# Designing a minibinder for a DUF2946 protein

The target is a DUF2946 domain-containing protein from Alphaproteobacteria.

Target sequence: MLLAVIAVAAAVWFWQPLRAYALTGASYGARVACSCRYVEGRPLGSCRDDFEPGMGLVHLSEDDQARSVTATFPLLSRQTAVFREGEGCVLERWEN

Starting binder: NIPVMIVKKFVELLGESIRSRPASRMPSRIAALLALIDVMEGELAGYLSEEKRRRVAEIRRKVEEKGLRISRRELMDFQRELVEILA

The predicted pose of the binder on its target:
Amino acid sequence: MLLAVIAVAAAVWFWQPLRAYALTGASYGARVACSCRYVEGRPLGSCRDDFEPGMGLVHLSEDDQARSVTATFPLLSRQTAVFREGEGCVLERWEN
Amino acid sequence: NIPVMIVKKFVELLGESIRSRPASRMPSRIAALLALIDVMEGELAGYLSEEKRRRVAEIRRKVEEKGLRISRRELMDFQRELVEILA
């Protein structure tokens, strides 16, 4: 009982910072990788060079037909940036 | 305010990367700035006063207006203002 209460309290206490971290990483990853791939013209694999330390959990995938990059922070956040002529890479929608 | 501290760290790291990276990498630095603005206007909106939210929106407008024409100096100035907003 006591250990369960402590675990729940810890989860509640750390949920907001964890979500903020996940949203930041996914949003950063999506826009940066999309810009790297479609503005700078580099292959997606090299785009991680533009990430900051601590973004190791952010996974990247591309849809070359849509000219988009999706960054996923597992279980917590997924953001997609789409390259649009004249606008650059814009987030498709804000995901919680 | 741990969520604010997390985003502030990313904004601080962005400043170092803007200063140190070659000009060919500035499009990704502009993208990083806009991503942090997205988080500030979204997830952090409840932690910012209306005046601070207005300042962030004005920075977004200026960055989007200049696009790839934004200079390294201008990008550094915007990054410094975001740090001040998050202080």
């Amino acid at each position: 009982m006591l250990l369960a209460v402590i675990a729940v309290a810890a989860a509640v206490w750390f949920w907001q910072p964890l979500r903020a971290y996940a949203l930041t990483g996914a949003s950063y990853g999506a826009r940066v990788a999309c810009s790297c791939r479609y503005v700078e013209g580099r292959p997606l694999g090299s785009c991680r060079d533009d990430f900051e330390p601590g973004m190791g959990l952010v996974h990247l995938s591309e849809d070359d037909q849509a000219r988009s990059v999706t960054a996923t922070f597992p279980l917590l956040s997924r953001q997609t940036a789409v390259f649009r002529e004249g606008e650059g890479c814009v987030l498709e929608r804000w995901e919680n | 305010n741990i969520p604010v501290m997390i985003v502030k760290k990313f904004v601080e790291l962005l400043g170092e990367s803007i200063r140190s990276r070659p000009a060919s990498r500035m499009p990704s630095r502009i993208a990083a700035l806009l991503a942090l603005i997205d988080v500030m206007e979204g997830e952090l909106a409840g932690y910012l006063s209306e005046e601070k939210r207005r300042r962030v929106a004005e920075i977004r407008r200026k960055v989007e207006e200049k696009g790839l024409r934004i200079s390294r100096r201008e990008l550094m100035d915007f990054q410094r203002e975001l740090v001040e907003i998050l202080a």

Nothing here has been tested at the bench: all structures and effects on binding are computed.

## The second helix and its neighbours

How do p.Leu34Gln and p.Leu36Val affect complex formation? They are predicted to disfavour it. In the binder's second helix, Gln34 adds a hydrogen bond to target Arg31, but the shorter Val36 no longer reaches target Tyr28. The lost packing may outweigh the new bond.

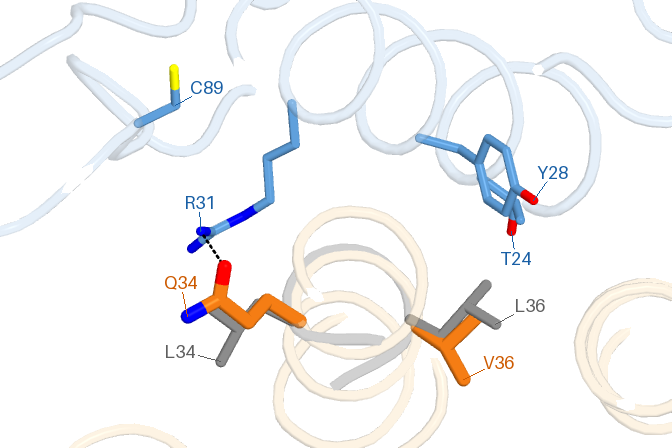
The p.Leu34Gln and p.Leu36Val swaps near target Tyr28 and Arg31, with old side chains gray, new ones orange and target residues blue. Dashes in these pictures mark polar contacts in a single prediction; the text goes by what most predictions agree on, which may be fewer bonds.

Does p.Leu13Ala, in the first helix, loosen the binder's hold? No, the predicted hold is about the same. Alanine touches target Glu52 as leucine does, so the extra bulk seems to add little. The starting design stays.

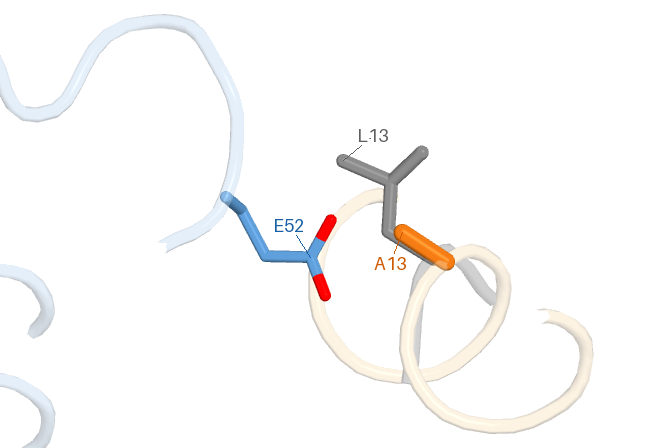
The p.Leu13Ala swap beside target Glu52.

Do p.Arg29Asn and p.Leu34Tyr weaken or strengthen binding? Neither, by prediction, and they are not kept. Asn29 gives up arginine's hydrogen bonds to target Tyr28 and the Asp50 backbone, and its salt bridge to Glu52. Tyr34 still rests on target Arg31. The binder's Arg21 moves its salt bridge from Asp50 to Glu52, perhaps compensating.

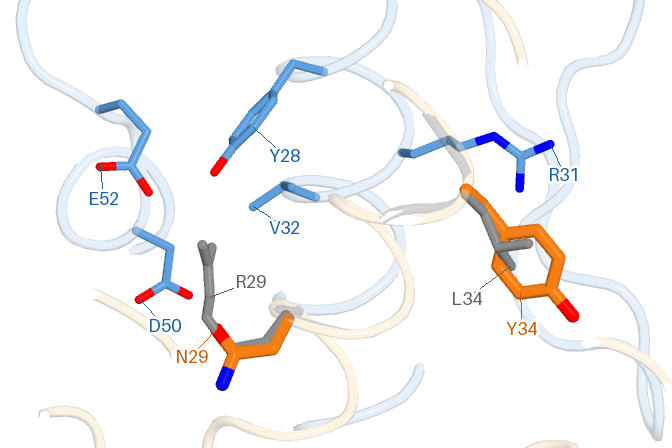
The p.Arg29Asn and p.Leu34Tyr swaps with target Tyr28, Arg31, Asp50 and Glu52.

Is the p.Ala31Asp variant a stronger binder? No, it is expected to bind about as well, and is set aside. Alanine sits against target Arg31 and Val32, while aspartate trades the Val32 contact for a salt bridge to Arg31 and a hydrogen bond to Ser35. These may only repay the cost of stripping water from a charge.

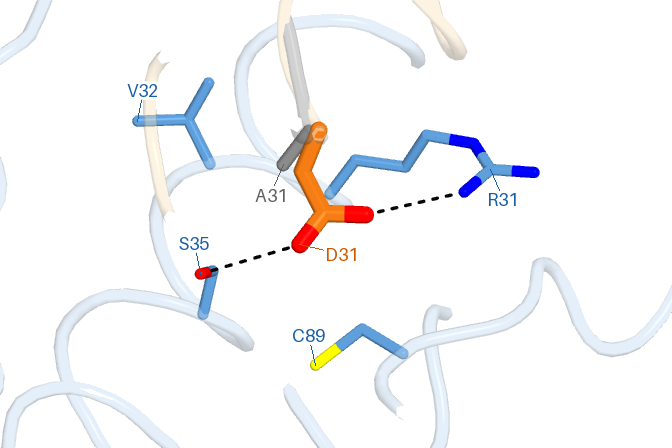
The p.Ala31Asp swap facing target Arg31, Val32 and Ser35.

## The first helix and the central contacts

How do p.Ile2Arg and p.Ala32Val rate as modifications? Most likely very harmful, the prediction says. Before the swaps, the binder's Ile2 lies on target Pro17 and its Ala32 on target Tyr28. Afterwards, no reliable bound arrangement emerges. Valine could crowd the tyrosine, or arginine could suit the nonpolar proline poorly, but there are no trustworthy contacts to check.

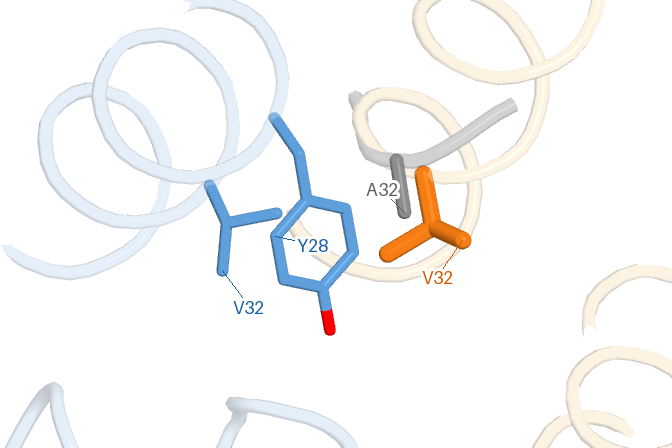
The p.Ala32Val swap near target Tyr28 and Val32.

Is the p.Phe10Lys variant going to bind worse? Yes, it is predicted to. The binder's Phe10 nestles among target Tyr21, Thr24, Tyr28 and Met55, a largely hydrophobic patch suited to a ring. Lysine abandons it for a salt bridge with target Glu52, and binder positions 2, 3 and 6 lose contacts too. The ring appears to anchor this helix.

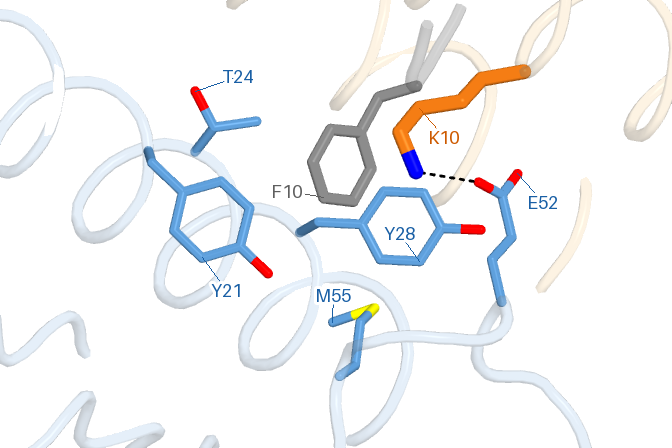
The p.Phe10Lys swap among target Tyr21, Thr24, Tyr28, Glu52 and Met55.

What do p.Ile2Pro and p.Leu13Ala do to complex formation? They are predicted to favour it, and both join the best design so far. Pro2 keeps isoleucine's contact with target Pro17, while Ala13 only grazes target Glu52. Since the alanine swap alone is neutral, proline is the likelier contributor. The contacts don't explain the gain, though proline often suits the start of a helix.

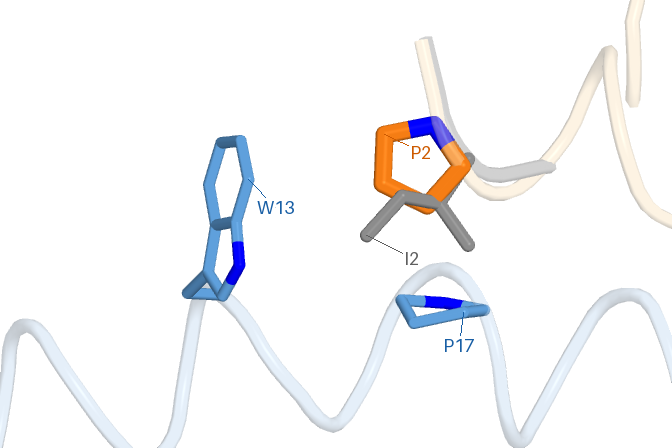
The p.Ile2Pro swap near target Trp13 and Pro17.

## The charged patches

Do p.Arg29Tyr and p.Asp38His reduce the hold on the target? Yes, the modelled hold drops sharply. Tyr29 loses arginine's hydrogen bonds to target Tyr28 and Asp50. His38 still lies against target Leu91 and Trp94, but lacks aspartate's salt bridge to target Arg31. An earlier round tolerates losing the binder's Arg29, which casts suspicion on the missing acid, though tyrosine may bring its own trouble.

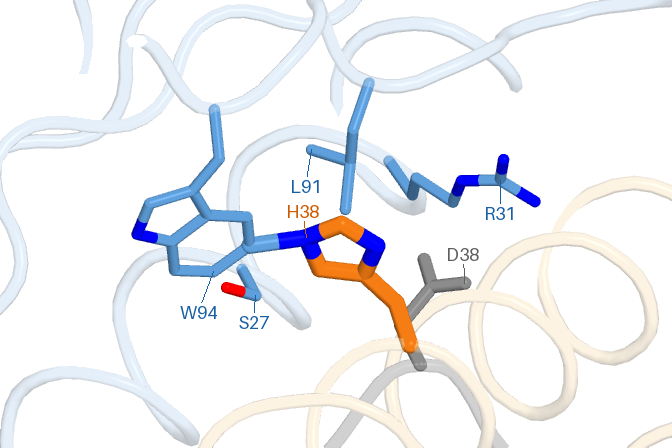
The p.Asp38His swap beside target Arg31, Leu91 and Trp94.

Do p.Arg25Ile and p.Ser28Glu strengthen or weaken binding? They weaken it greatly in the prediction. Ile25 forfeits arginine's salt bridge to target Asp50. The binder's Ser28 hydrogen-bonds to target Ser35 and Glu40, whereas Glu28 puts a negative charge near both Glu40 and Asp50. Repulsion plausibly contributes, despite a new salt bridge to target Arg42.

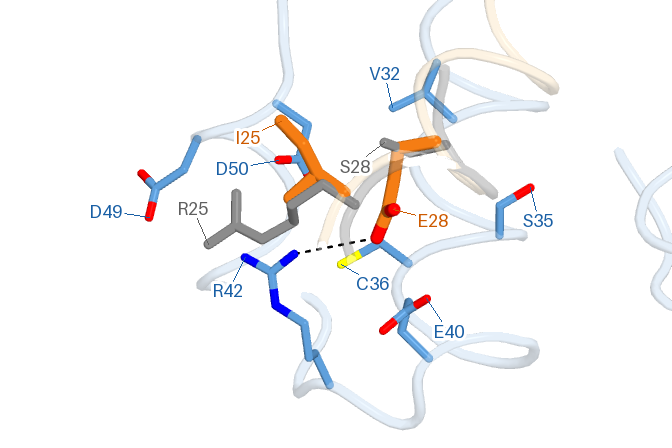
The p.Ser28Glu and p.Arg25Ile swaps among target Ser35, Glu40, Arg42 and Asp50.

## Along the target's 16–24 stretch

Is the variant with p.Pro3Tyr and p.Ala13Gly a stronger binder? No, it is predicted to be weaker. The binder's Pro3 touches target Gln16, while Tyr3 hydrogen-bonds to target Arg19 and rests on Ala20. Gly13, like alanine, hardly meets target Glu52. These contacts don't account for the decline, but flexible glycine may destabilise the first helix.

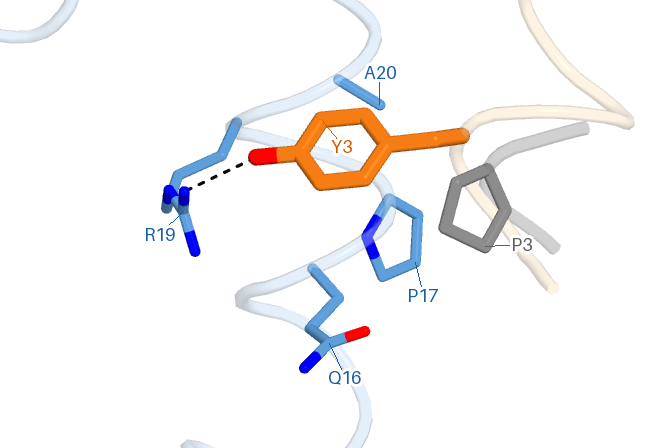
The p.Pro3Tyr swap near target Gln16, Arg19 and Ala20.

How should we rate p.Val39Gln and p.Arg60Ile? Probably harmful, going by the model. Gln39 keeps valine's contact with target Thr24 and adds a hydrogen bond, while Ile60 removes a third-helix positive charge from near target Arg31. Both look helpful on paper, so the cause is unclear. A polar amide may be costly to bury here.

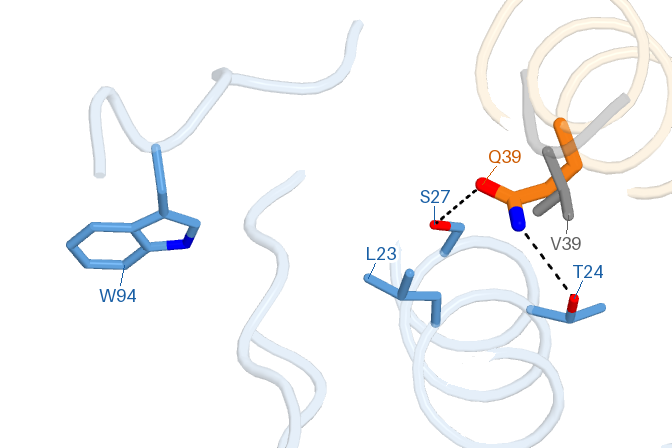
The p.Val39Gln swap with target Leu23, Thr24 and Trp94.

Will p.Phe10Leu with p.Arg29His bind worse? Yes, far worse by prediction. Leu10 retains target Thr24 but loses Tyr21, Tyr28, Glu52 and Met55, and His29 makes none of arginine's hydrogen bonds. The swaps can't be separated, but together with the lysine round, this suggests position 10 needs a broad ring as well as hydrophobicity.

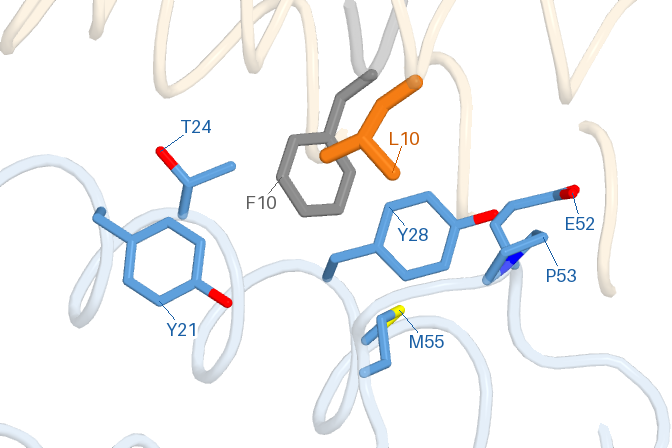
The p.Phe10Leu swap among target Tyr21, Thr24, Tyr28 and Met55.

How does complex formation respond to p.Val39Met and p.Gln79Arg? It is predicted to be favoured, and both swaps enter the best design so far. Where valine touches target Thr24, the longer, flexible Met39 also reaches Ala20, Leu23 and Trp94. Position 79, in the fourth helix, has no lasting target contact either way, so fuller nonpolar packing by methionine is the likelier explanation.

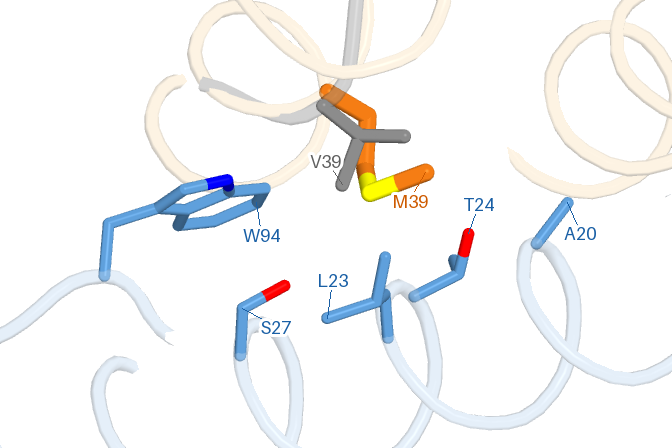
The p.Val39Met swap among target Ala20, Leu23, Thr24 and Trp94.

## Both ends of the second helix

Does p.Ser28Ala loosen the hold? Yes, the computed hold is reduced. In the best design so far, serine's hydroxyl hydrogen-bonds to target Glu40 and Asp50. Alanine keeps a backbone bond to Glu40, but loses both side-chain bonds and the backbone bond to target Ser35. This acidic spot seems to want a hydrogen-bond donor.

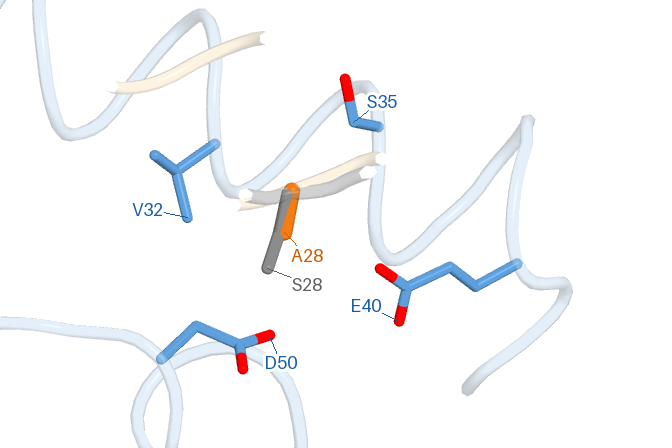
The p.Ser28Ala swap near target Ser35, Glu40 and Asp50.

Does p.Gly42Ala weaken or strengthen binding? It strengthens predicted binding substantially and becomes part of the best design so far. Glycine makes no stable contact, but alanine's methyl group settles against target Trp94. The neighbouring binder residue, Glu43, now packs against that tryptophan and hydrogen-bonds to it. Alanine probably both fills a gap and steadies the helix.

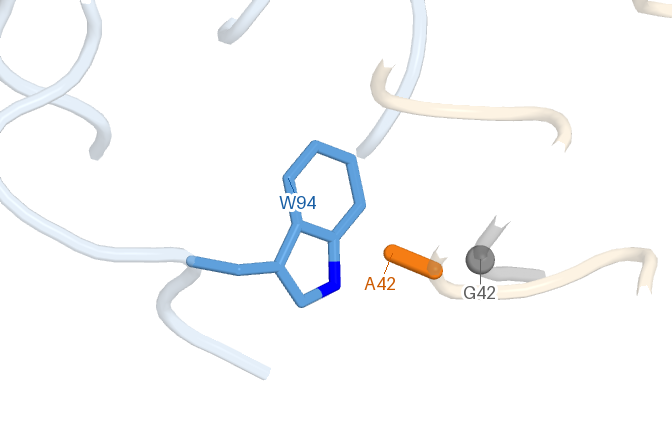
The p.Gly42Ala swap beside target Trp94.

Do p.Arg21Lys and p.Ser28Asn make a stronger binder? No, it is expected to bind about as well, so neither is kept. In the binder's loop, Lys21 retains the hydrogen bond to the target's Asp49 backbone but loses the salt bridge to Asp50. Asn28 preserves serine's side-chain bonds to target Glu40 and Asp50, and adds bonds to Ser35 and the Cys36 backbone. Gains and losses may cancel.

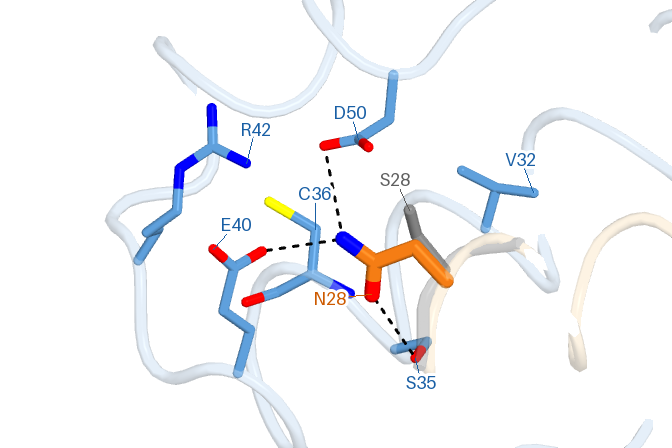
The p.Ser28Asn swap among target Ser35, Cys36, Glu40 and Asp50.

What is the verdict on p.Met5Glu and p.Glu43Tyr? Most likely harmful to predicted binding. Binder position 5 makes no regular contact with either side chain. Tyr43 lies against target Arg19, Ala20 and Leu23, but gives up glutamate's salt bridge to Arg19 and its contacts with Trp94.

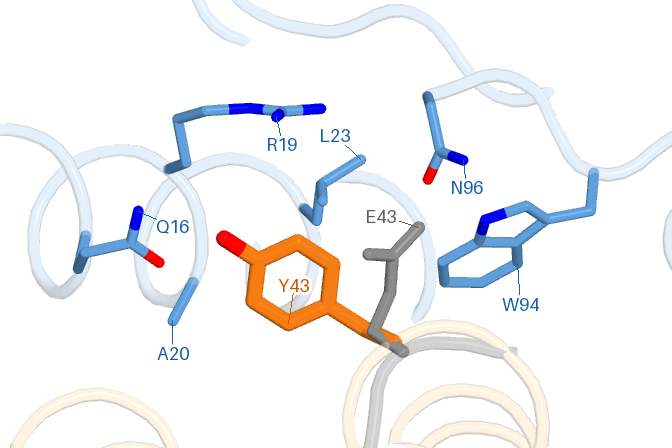
The p.Glu43Tyr swap near target Arg19, Ala20, Leu23 and Trp94.

Is p.Glu43Tyr alone going to bind worse? Yes, the prediction is again worse. The same links to target Arg19 and Trp94 disappear, so this swap is enough to cause a decline without the change at position 5. The ring's packing apparently cannot replace the carboxylate's polar bonds.

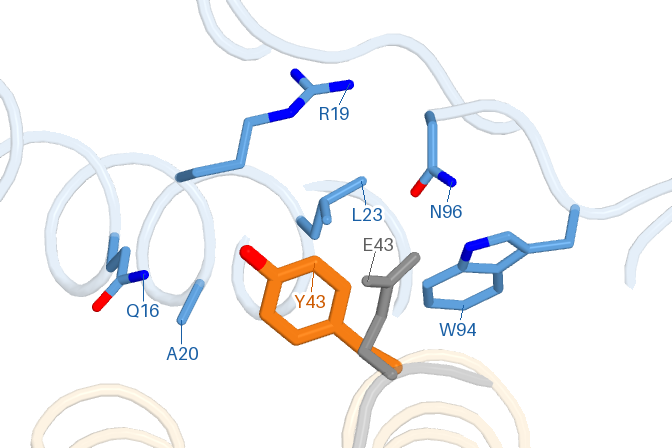
The lone p.Glu43Tyr swap with target Arg19, Leu23 and Trp94.

What effect do p.Pro27Asn and p.Glu43Gln have on complex formation? They are predicted to disfavour it strongly. Asn27 keeps proline's backbone bond to target Ser35 and its contacts with target Val39 and Glu40. Gln43 still touches target Leu23 and Trp94, but loses the salt bridge to Arg19 and the hydrogen bond to Trp94. That echoes the tyrosine result, although losing proline's rigidity at the helix start may also matter.

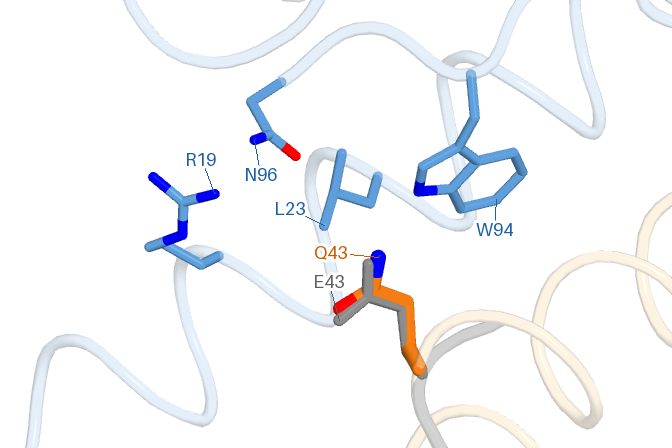
The p.Glu43Gln swap near target Arg19, Leu23 and Trp94.

## What this target wants

The best design overall carries p.Ile2Pro, p.Leu13Ala, p.Val39Met, p.Gly42Ala and p.Gln79Arg. It has a confidently modelled interface and is predicted to bind far better than the start.

Final binder: NPPVMIVKKFVEALGESIRSRPASRMPSRIAALLALIDMMEAELAGYLSEEKRRRVAEIRRKVEEKGLRISRRELMDFRRELVEILA

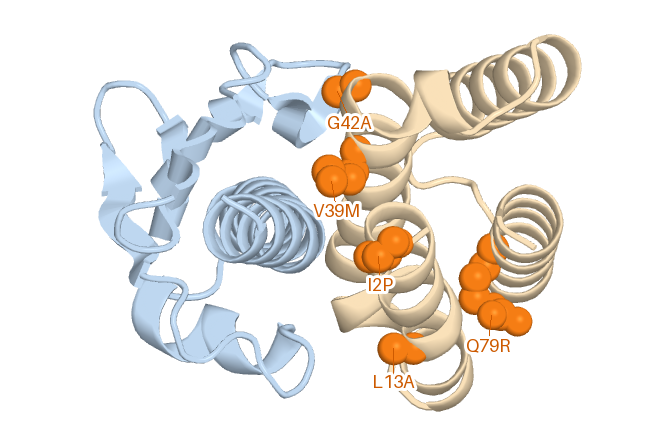
The final complex, with the target pale blue, the binder pale orange and side chains that differ from the start as orange spheres.

The predictions favour a nonpolar centre: binder Phe10 against target Tyr21, Tyr28 and Met55, a long hydrophobic side chain such as Met39 reaching target Leu23 and Trp94, and Ala42 against that same tryptophan. Less certainly, since they were changed only in pairs, they favour binder Pro2 on target Pro17, and a small Ala32 and full-length Leu36 on target Tyr28.

Around that centre, they favour complementary polar groups. Binder Glu43 pairs with target Arg19 and Trp94, and binder Asp38 with target Arg31. The target's Glu40 and Asp50 suit a neutral donor such as serine or asparagine at position 28, with binder arginines nearby.

The changes to avoid, by these predictions, are losing the ring at position 10, removing the acid at 43 and probably at 38, and placing alanine or, probably, an acid at 28. An added hydrogen bond or salt bridge is no guarantee of a predicted gain, especially when it costs nonpolar packing.